The target was a bacterial PhnB-like domain-containing protein, possibly a single domain of it, and the binder was a nanobody (VHH).

Target sequence: MRITPTLNFGGKCREAIQMYEKAFGGKITCLITYREANDPAYMQGLTEEQKDYIYHAELVLDNQRIIMSDHVDIPFSVCYSNFLTIMYDTKEEVQRAYEIMKEGSTTIYKMEETPYSSCRVVFIDKFGIRWGIMTEQTER

Starting nanobody: DVQLQESGGGLVQAGGSLRLSCAASGSIDDFASLGWWRQAPGKEREFVARINGNGSTKLADSVKGRFTISIDSAENTLALQMNRLKPEDTAVYYCFANLYESYWGQGTQVTVSS

Modelled complex:
Amino acid sequence: MRITPTLNFGGKCREAIQMYEKAFGGKITCLITYREANDPAYMQGLTEEQKDYIYHAELVLDNQRIIMSDHVDIPFSVCYSNFLTIMYDTKEEVQRAYEIMKEGSTTIYKMEETPYSSCRVVFIDKFGIRWGIMTEQTER
Amino acid sequence: DVQLQESGGGLVQAGGSLRLSCAASGSIDDFASLGWWRQAPGKEREFVARINGNGSTKLADSVKGRFTISIDSAENTLALQMNRLKPEDTAVYYCFANLYESYWGQGTQVTVSS
């Protein structure tokens, strides 16, 4: 049994994939458009542009999978109650990833030391997804 | 920019076989998925087959058991082996690749005579 995060982008999933690969690394191992899926639940309401939206994609980061998609039938909403945290060994790694992610983001907690991490930042990225990026320890 | 080029189309009698190839300008192993679509005259383009970066495959029901999709990493090509061809398989076949964008080839004509 595994817990797998699932992120919805409302039409910007391809752009998000590119940003996340640049910021965090990893590899996209599966990508299915709405056109290819041809799911009867959606197809009668899709524009030609929406048919190229992402029905299902998988980003693998450090042997862990994140499901990413563009839901076309649910209004987008930012969720403050849930978020994903990326953990690094060093402050320099946190800073480097955040430098890429910070464009168009909204800061929740500034990059700073905490009782449990030498460097932590929490924000909502330009796609409306909440992230934390921090070190696993207090001294590096 | 990614460029895809199909080859291997042609005229074949019903029951025959063809093998389509698709060459990519970049490394074919870097795409999240690769596949084949086809378009018969007067019809919408339809899905034929996909192979994902994790090696899993999907074929349309109409071609299961007859078509096989594969990657030749050494030749940097995507292939579609088409066996027991039927007149209904007559179409222009397009190579397709997905990563940050969708990329399409120019198409290759397959014609199956009765």

The target site comprised a strand running from Lys27 to Thr33, another strand residue, Glu58, and the helical residues Arg14, Ile17, Gln18, Glu21, Arg35, Glu36, Ala37 and Asp52. Numbering is sequential along each chain and follows no antibody scheme. All structures and binding effects came from computation rather than measurement. Each variant was made from, and compared with, the best nanobody so far, termed the incumbent.

## Variant 1

The edit p.Tyr100Phe removed a hydroxyl from CDR3 of the starting nanobody, which could not be reliably placed on the target. Computed binding went down. The variant's placement was also uncertain, so no contacts explained the drop.

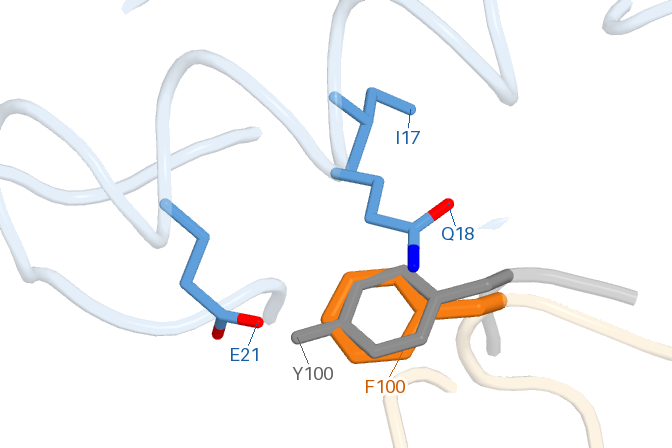
Edit p.Tyr100Phe with target Ile17, Gln18 and Glu21, showing the old side chain in gray, the new in orange and target residues in blue. In every panel, a dashed line is a polar contact in that particular model; only those that persist from model to model count as bonds in the text.

## Variant 2

In CDR3, p.Leu99Glu put an acid in place of a leucine with no established contacts. The modelled interaction got weaker. No dependable binding geometry emerged to suggest why.

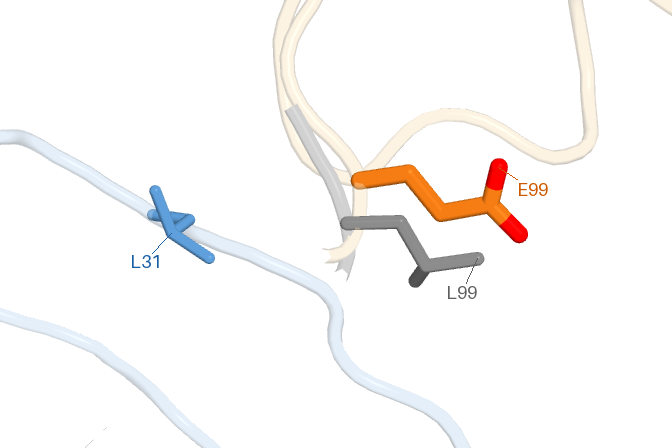
Edit p.Leu99Glu with target Leu31.

## Variant 3

The edit p.Ser102Arg replaced a small CDR3 residue, its partners likewise unknown, with a long cationic one. This variant was predicted to bind worse. Its position remained unresolved, as did the cause.

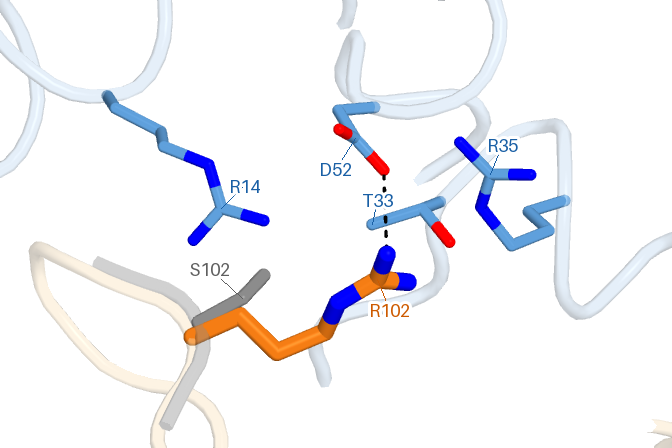
Edit p.Ser102Arg with target Arg14, Thr33, Arg35 and Asp52.

## Variant 4

In CDR2, p.Asn54Asp exchanged an amide without assigned contacts for a similarly sized carboxylate. Computed binding went up, and the variant became the incumbent. The nanobody could now be placed, with its Asp54 against target Thr29. The edit may have favored a loop shape suited to the target strand.

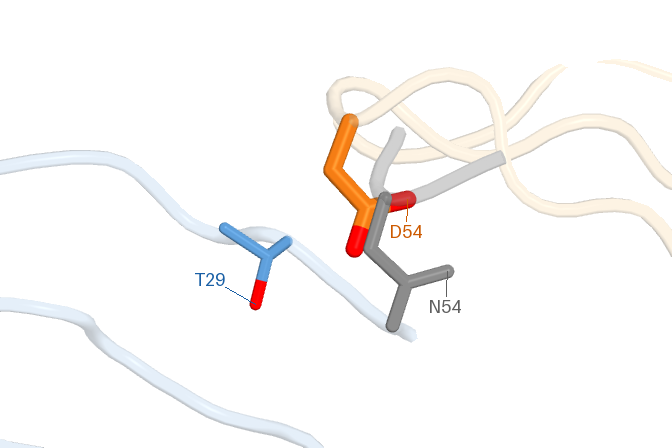
Edit p.Asn54Asp with target Thr29.

## Variant 5

The edit p.Leu99Trp enlarged a residue whose backbone hydrogen-bonded to target Arg14. It was predicted to diminish binding. Placement became uncertain again, perhaps because the indole fitted poorly where leucine had sat.

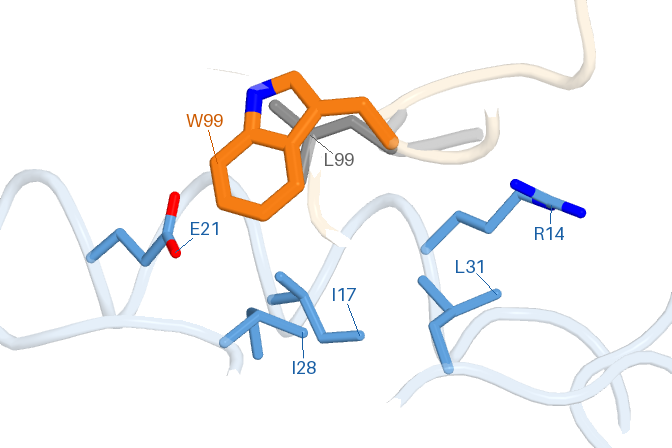
Edit p.Leu99Trp with target Arg14, Ile17, Glu21, Ile28 and Leu31.

## Variant 6

Two arginines entered CDR2 through p.Gly53Arg + p.Lys58Arg. The glycine had only grazed target Lys27 and Thr29, and the lysine target Glu36. The modelled interaction got much stronger, and both edits were carried forward.

Binder Arg53 lay against target Lys27 and Thr29 and hydrogen-bonded to the backbone of target Ile28, while the main chains of binder Arg53 and Asp54 both bonded to that of target Thr29. Binder Arg58 rested on target Glu36, forming a salt bridge and a hydrogen bond to its backbone. Arginine's reach and multiple donors plausibly helped at both sites, but neither edit was tested alone.

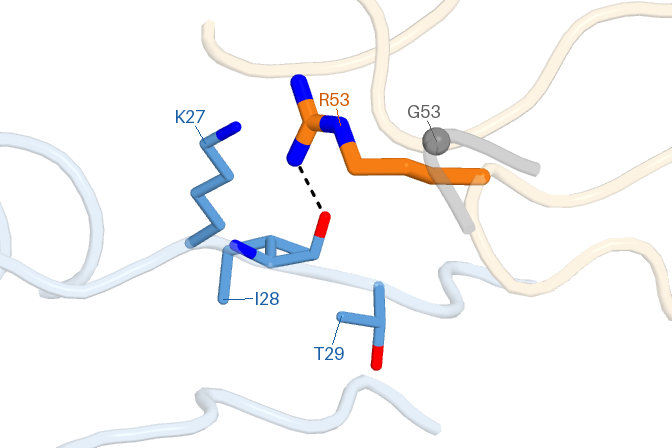
Edit p.Gly53Arg with target Lys27, Ile28 and Thr29.

## Variant 7

The CDR3 pair p.Asn98Asp + p.Ser102Arg altered two hydrogen-bond partners of target Arg14. The asparagine had also touched target Leu31, and the serine had bonded to target Asp52. Computed binding went down.

Binder Asp98 formed a salt bridge with target Arg14, but binder Arg102 brought a positive charge near the same residue. Elsewhere, binder Arg58 lost its salt bridge to target Glu36 and engaged target Ala37. Repulsion and lost contacts may have outweighed the new ion pair.

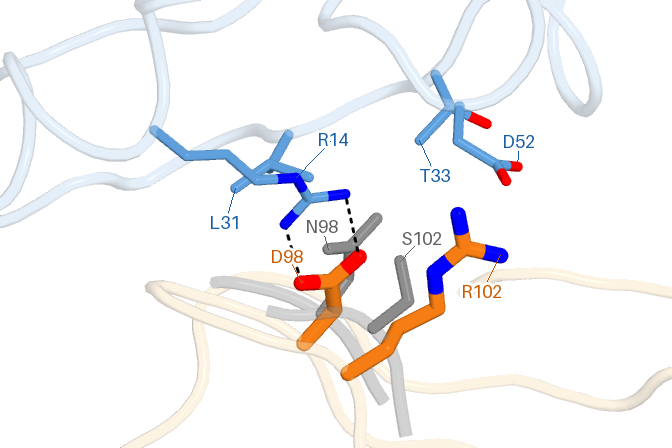
Edits p.Asn98Asp + p.Ser102Arg with target Arg14, Leu31, Thr33 and Asp52.

## Variant 8

The edit p.Leu99Trp was applied to the current incumbent, whose leucine touched target Ile28 besides bonding to target Arg14. The variant was predicted to bind far worse. That bond survived, but the Ile28 contact disappeared, as did packing of binder Tyr100 against target Glu21 and hydrogen bonds from binder Asp54 and Arg58 to the target backbone. The larger ring probably shifted both loops.

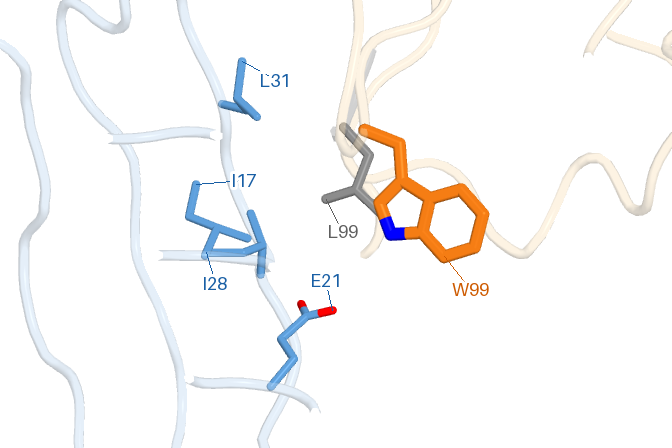
Edit p.Leu99Trp with target Ile17, Glu21, Ile28 and Leu31.

## Variant 9

In p.Arg53Lys + p.Tyr100Asn, the outgoing arginine had engaged target Lys27 through Thr29. The tyrosine had covered target Ile17, Gln18 and Glu21, hydrogen-bonding to the last. Computed binding went down sharply, and the complex could no longer be modelled reliably. Loss of the guanidinium, the aromatic ring or both could have been responsible.

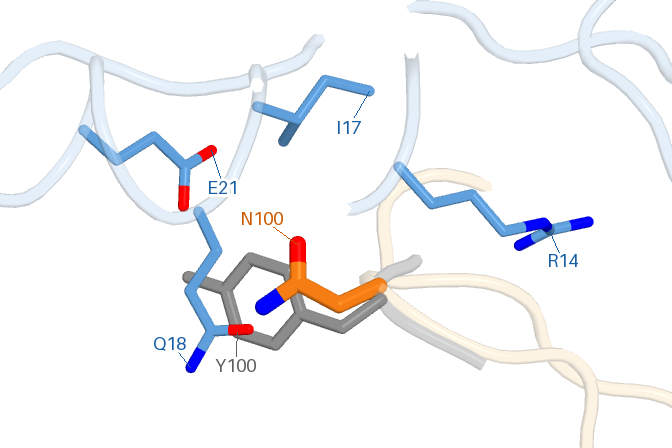
Edit p.Tyr100Asn, laid onto the incumbent's pose, with target Arg14, Ile17, Gln18 and Glu21.

## Variant 10

The edit p.Glu101Lys reversed the charge of a CDR3 residue in marginal contact with target Arg14. It was predicted to boost binding and was retained in the incumbent. The lysine stayed equally peripheral, and binder Arg53 now lay near the like charge of target Lys27. These contacts did not account for the gain.

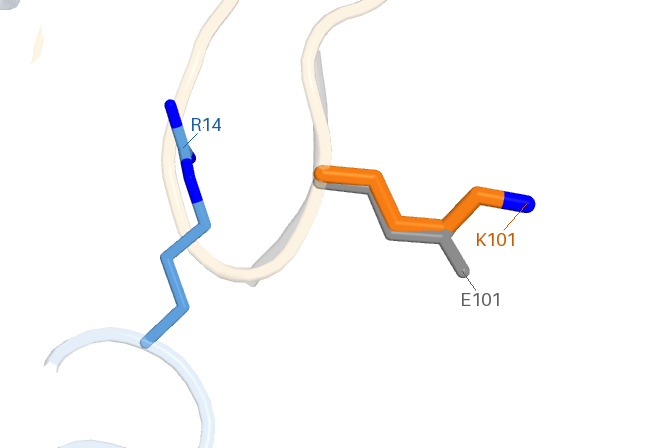
Edit p.Glu101Lys with target Arg14.

## Variant 11

The pair p.Ala32Pro + p.Leu99Trp changed a CDR1 alanine nestled against target Ile28 and Leu31, and the leucine contacting target Arg14 and Ile28. The modelled interaction got weaker.

The proline kept alanine's contacts, while the tryptophan left target Ile28 to touch and hydrogen-bond with target Glu21. Binder Tyr100 lost its packing there, and binder Asn52 its bond to the target Leu31 backbone. The new contacts apparently failed to compensate.

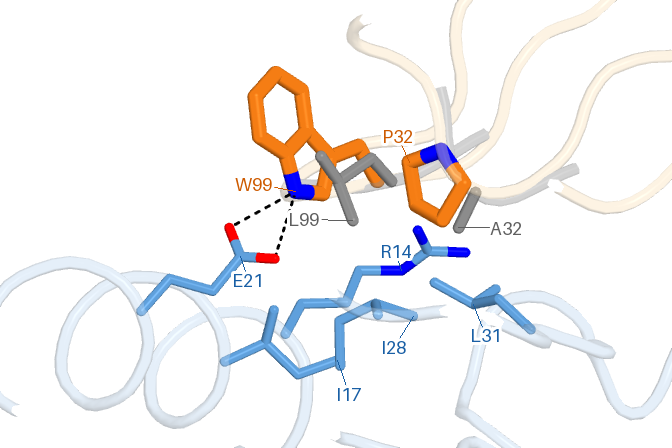
Edits p.Ala32Pro + p.Leu99Trp with target Arg14, Ile17, Glu21, Ile28 and Leu31.

## Variant 12

With p.Leu99Asp, a short acid replaced the leucine beside target Ile28. Computed binding went down steeply, and no trustworthy placement remained. A carboxylate is costly to desolvate and was probably a poor match for this nonpolar surface.

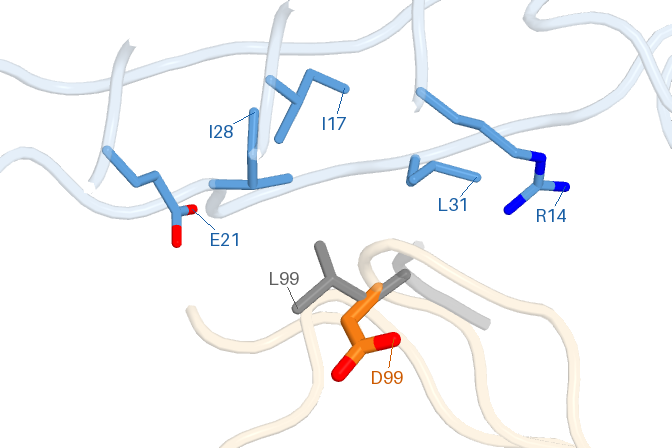
Edit p.Leu99Asp with target Arg14, Ile17, Glu21, Ile28 and Leu31.

## Variant 13

Here p.Leu99Trp was made alone in the Lys101-bearing incumbent, replacing the leucine that met target Arg14 and Ile28. It was predicted to diminish binding greatly. Tryptophan again traded target Ile28 for Glu21, while binder Ser33, Asn52 and Arg53 each lost a contact with the target strand. The bulky ring seemed to loosen the fit along that strand.

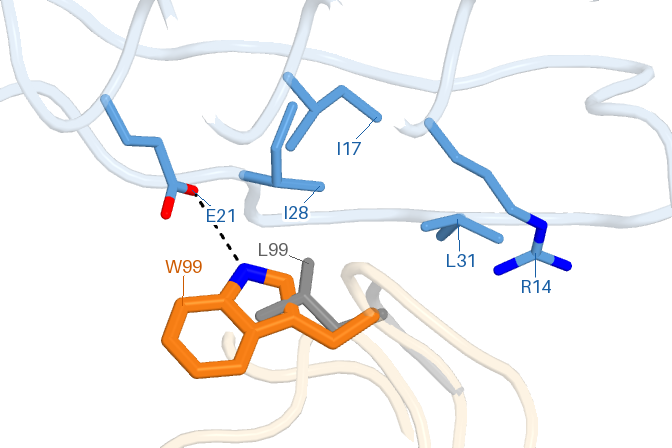
Edit p.Leu99Trp with target Arg14, Ile17, Glu21, Ile28 and Leu31.

## Variant 14

The single edit p.Ala32Pro replaced the alanine adjoining target Ile28 and Leu31. The modelled interaction got much weaker, and the nanobody's position became uncertain. Proline restricts the backbone and may have distorted CDR1. Any such effect depended on context, since the combination with p.Leu99Trp had cost less than either edit alone.

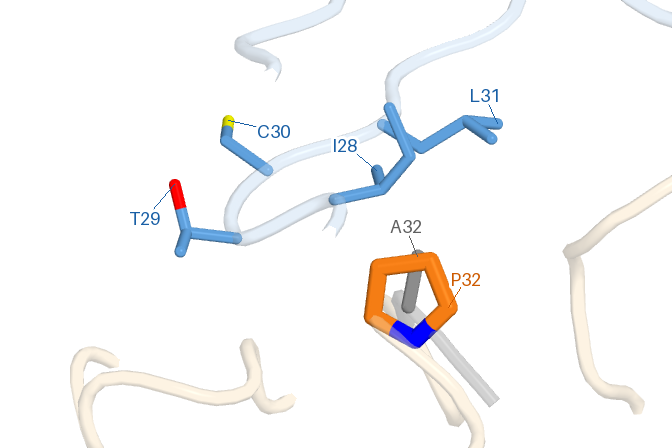
Edit p.Ala32Pro with target Ile28, Thr29, Cys30 and Leu31.

## Variant 15

In CDR2, p.Arg50Lys preserved the charge of a residue that touched target Ile32 and formed a salt bridge with target Glu36. This variant was predicted to bind much worse.

Lysine kept the bridge and gained a bond to the target Leu31 backbone, but no longer reached target Ile32. Binder Ser33 lost its hold on target Leu31, and binder Asn52 its contact with target Cys30. Arginine's shape therefore appeared to matter beyond its charge.

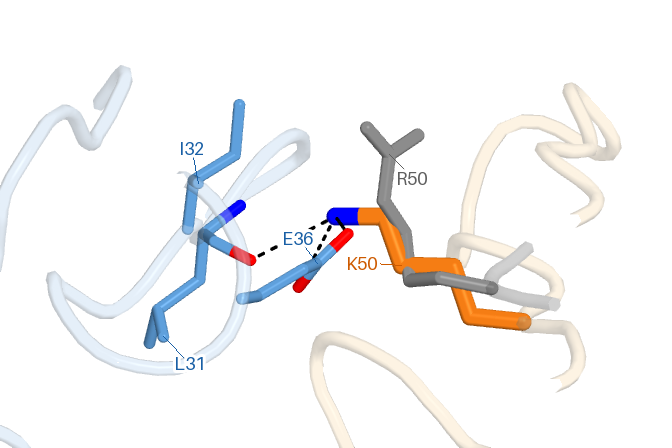
Edit p.Arg50Lys with target Leu31, Ile32 and Glu36.

## Variant 16

The pair p.Asp54Phe + p.Leu99Phe introduced two aromatic rings. The aspartate had engaged target Thr29 while lying near the like-charged target Glu58, and the leucine had contacted target Arg14 and Ile28. Computed binding went far down. With no reliable structure and neither edit isolated, the loss could not be assigned.

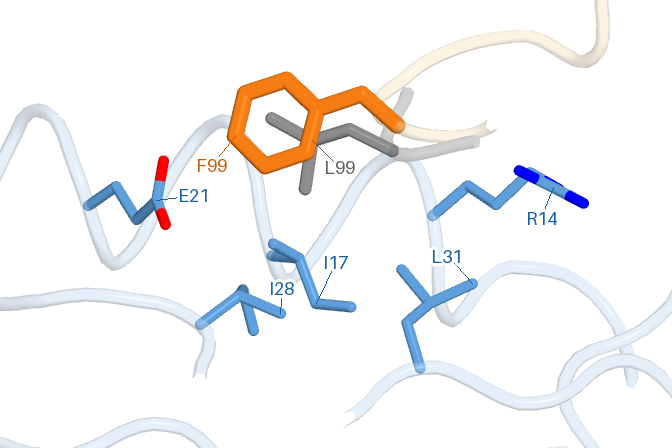
Edit p.Leu99Phe with target Arg14, Ile17, Glu21, Ile28 and Leu31.

## Variant 17

The edit p.Leu99Ile moved the branch point of the side chain touching target Ile28. The modelled interaction got weaker. Isoleucine retained the backbone bond to target Arg14 but lost the Ile28 contact, and binder Ser33, Asn52 and Arg53 each lost a strand contact. Hydrophobicity and size were seemingly insufficient without leucine's shape.

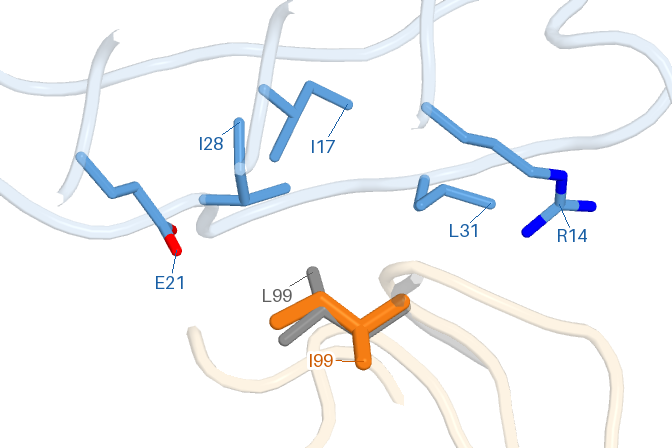
Edit p.Leu99Ile with target Arg14, Ile17, Glu21, Ile28 and Leu31.

## Variant 18

In p.Leu99Trp + p.Ser102Val, the leucine next to target Ile28 was replaced along with the serine that hydrogen-bonded to target Arg14 and Asp52. The pair was predicted to diminish binding severely. Valine, lacking a hydroxyl, merely leaned on target Asp52, tryptophan lost the Ile28 contact, and binder Ser33, Asn52 and Asp54 lost strand contacts. Both edits may have contributed.

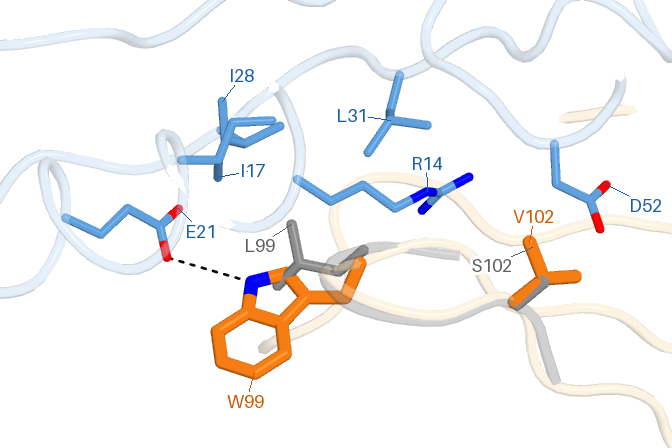
Edits p.Leu99Trp + p.Ser102Val with target Arg14, Ile17, Glu21, Ile28, Leu31 and Asp52.

## The resulting design and the target's preferences

Variant 10, carrying p.Gly53Arg + p.Asn54Asp + p.Lys58Arg + p.Glu101Lys, was the best overall. It was predicted to bind far better than the starting nanobody, although its interface was modelled with only moderate confidence.

Final nanobody: DVQLQESGGGLVQAGGSLRLSCAASGSIDDFASLGWWRQAPGKEREFVARINRDGSTRLADSVKGRFTISIDSAENTLALQMNRLKPEDTAVYYCFANLYKSYWGQGTQVTVSS

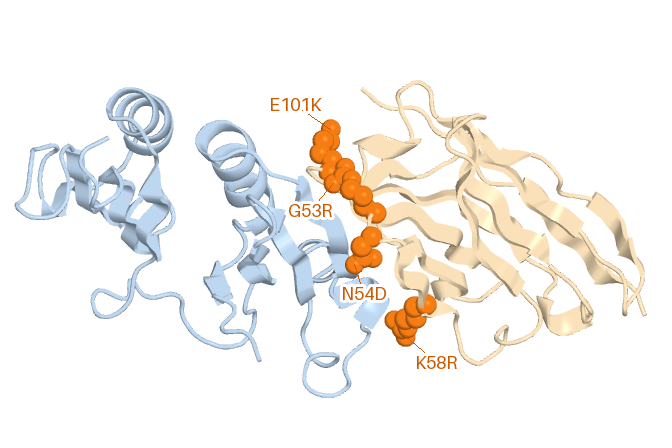
The final complex, with the target in pale blue, the binder in pale orange and side chains differing from the start as orange spheres.

The predictions favored a binder that followed the target strand closely. This involved a small Ala32 against target Ile28 and Leu31, with binder Ser33, Asn52, Arg53 and Asp54 hydrogen-bonding to the strand's backbone. Around target Glu36 they favored arginines at binder positions 50 and 58, supported by the framework aromatics Trp37 and Phe47, although the benefits of binder Arg53 and Arg58 were seen only jointly.

In CDR3, the preferred arrangement was leucine at 99 against target Ile28, tyrosine at 100 across the target helix, and neutral hydrogen-bonding residues at 98 and 102 beside target Arg14. Lysine was favored over glutamate at binder position 101 for unexplained reasons. The predictions argued against acidic, aromatic or β-branched replacements for binder Leu99, proline at 32, lysine at 50, phenylalanine at 100 and arginine at 102. Edits that gained a local hydrogen bond or salt bridge were still disfavored when established contacts with the target strand or Glu36 were lost.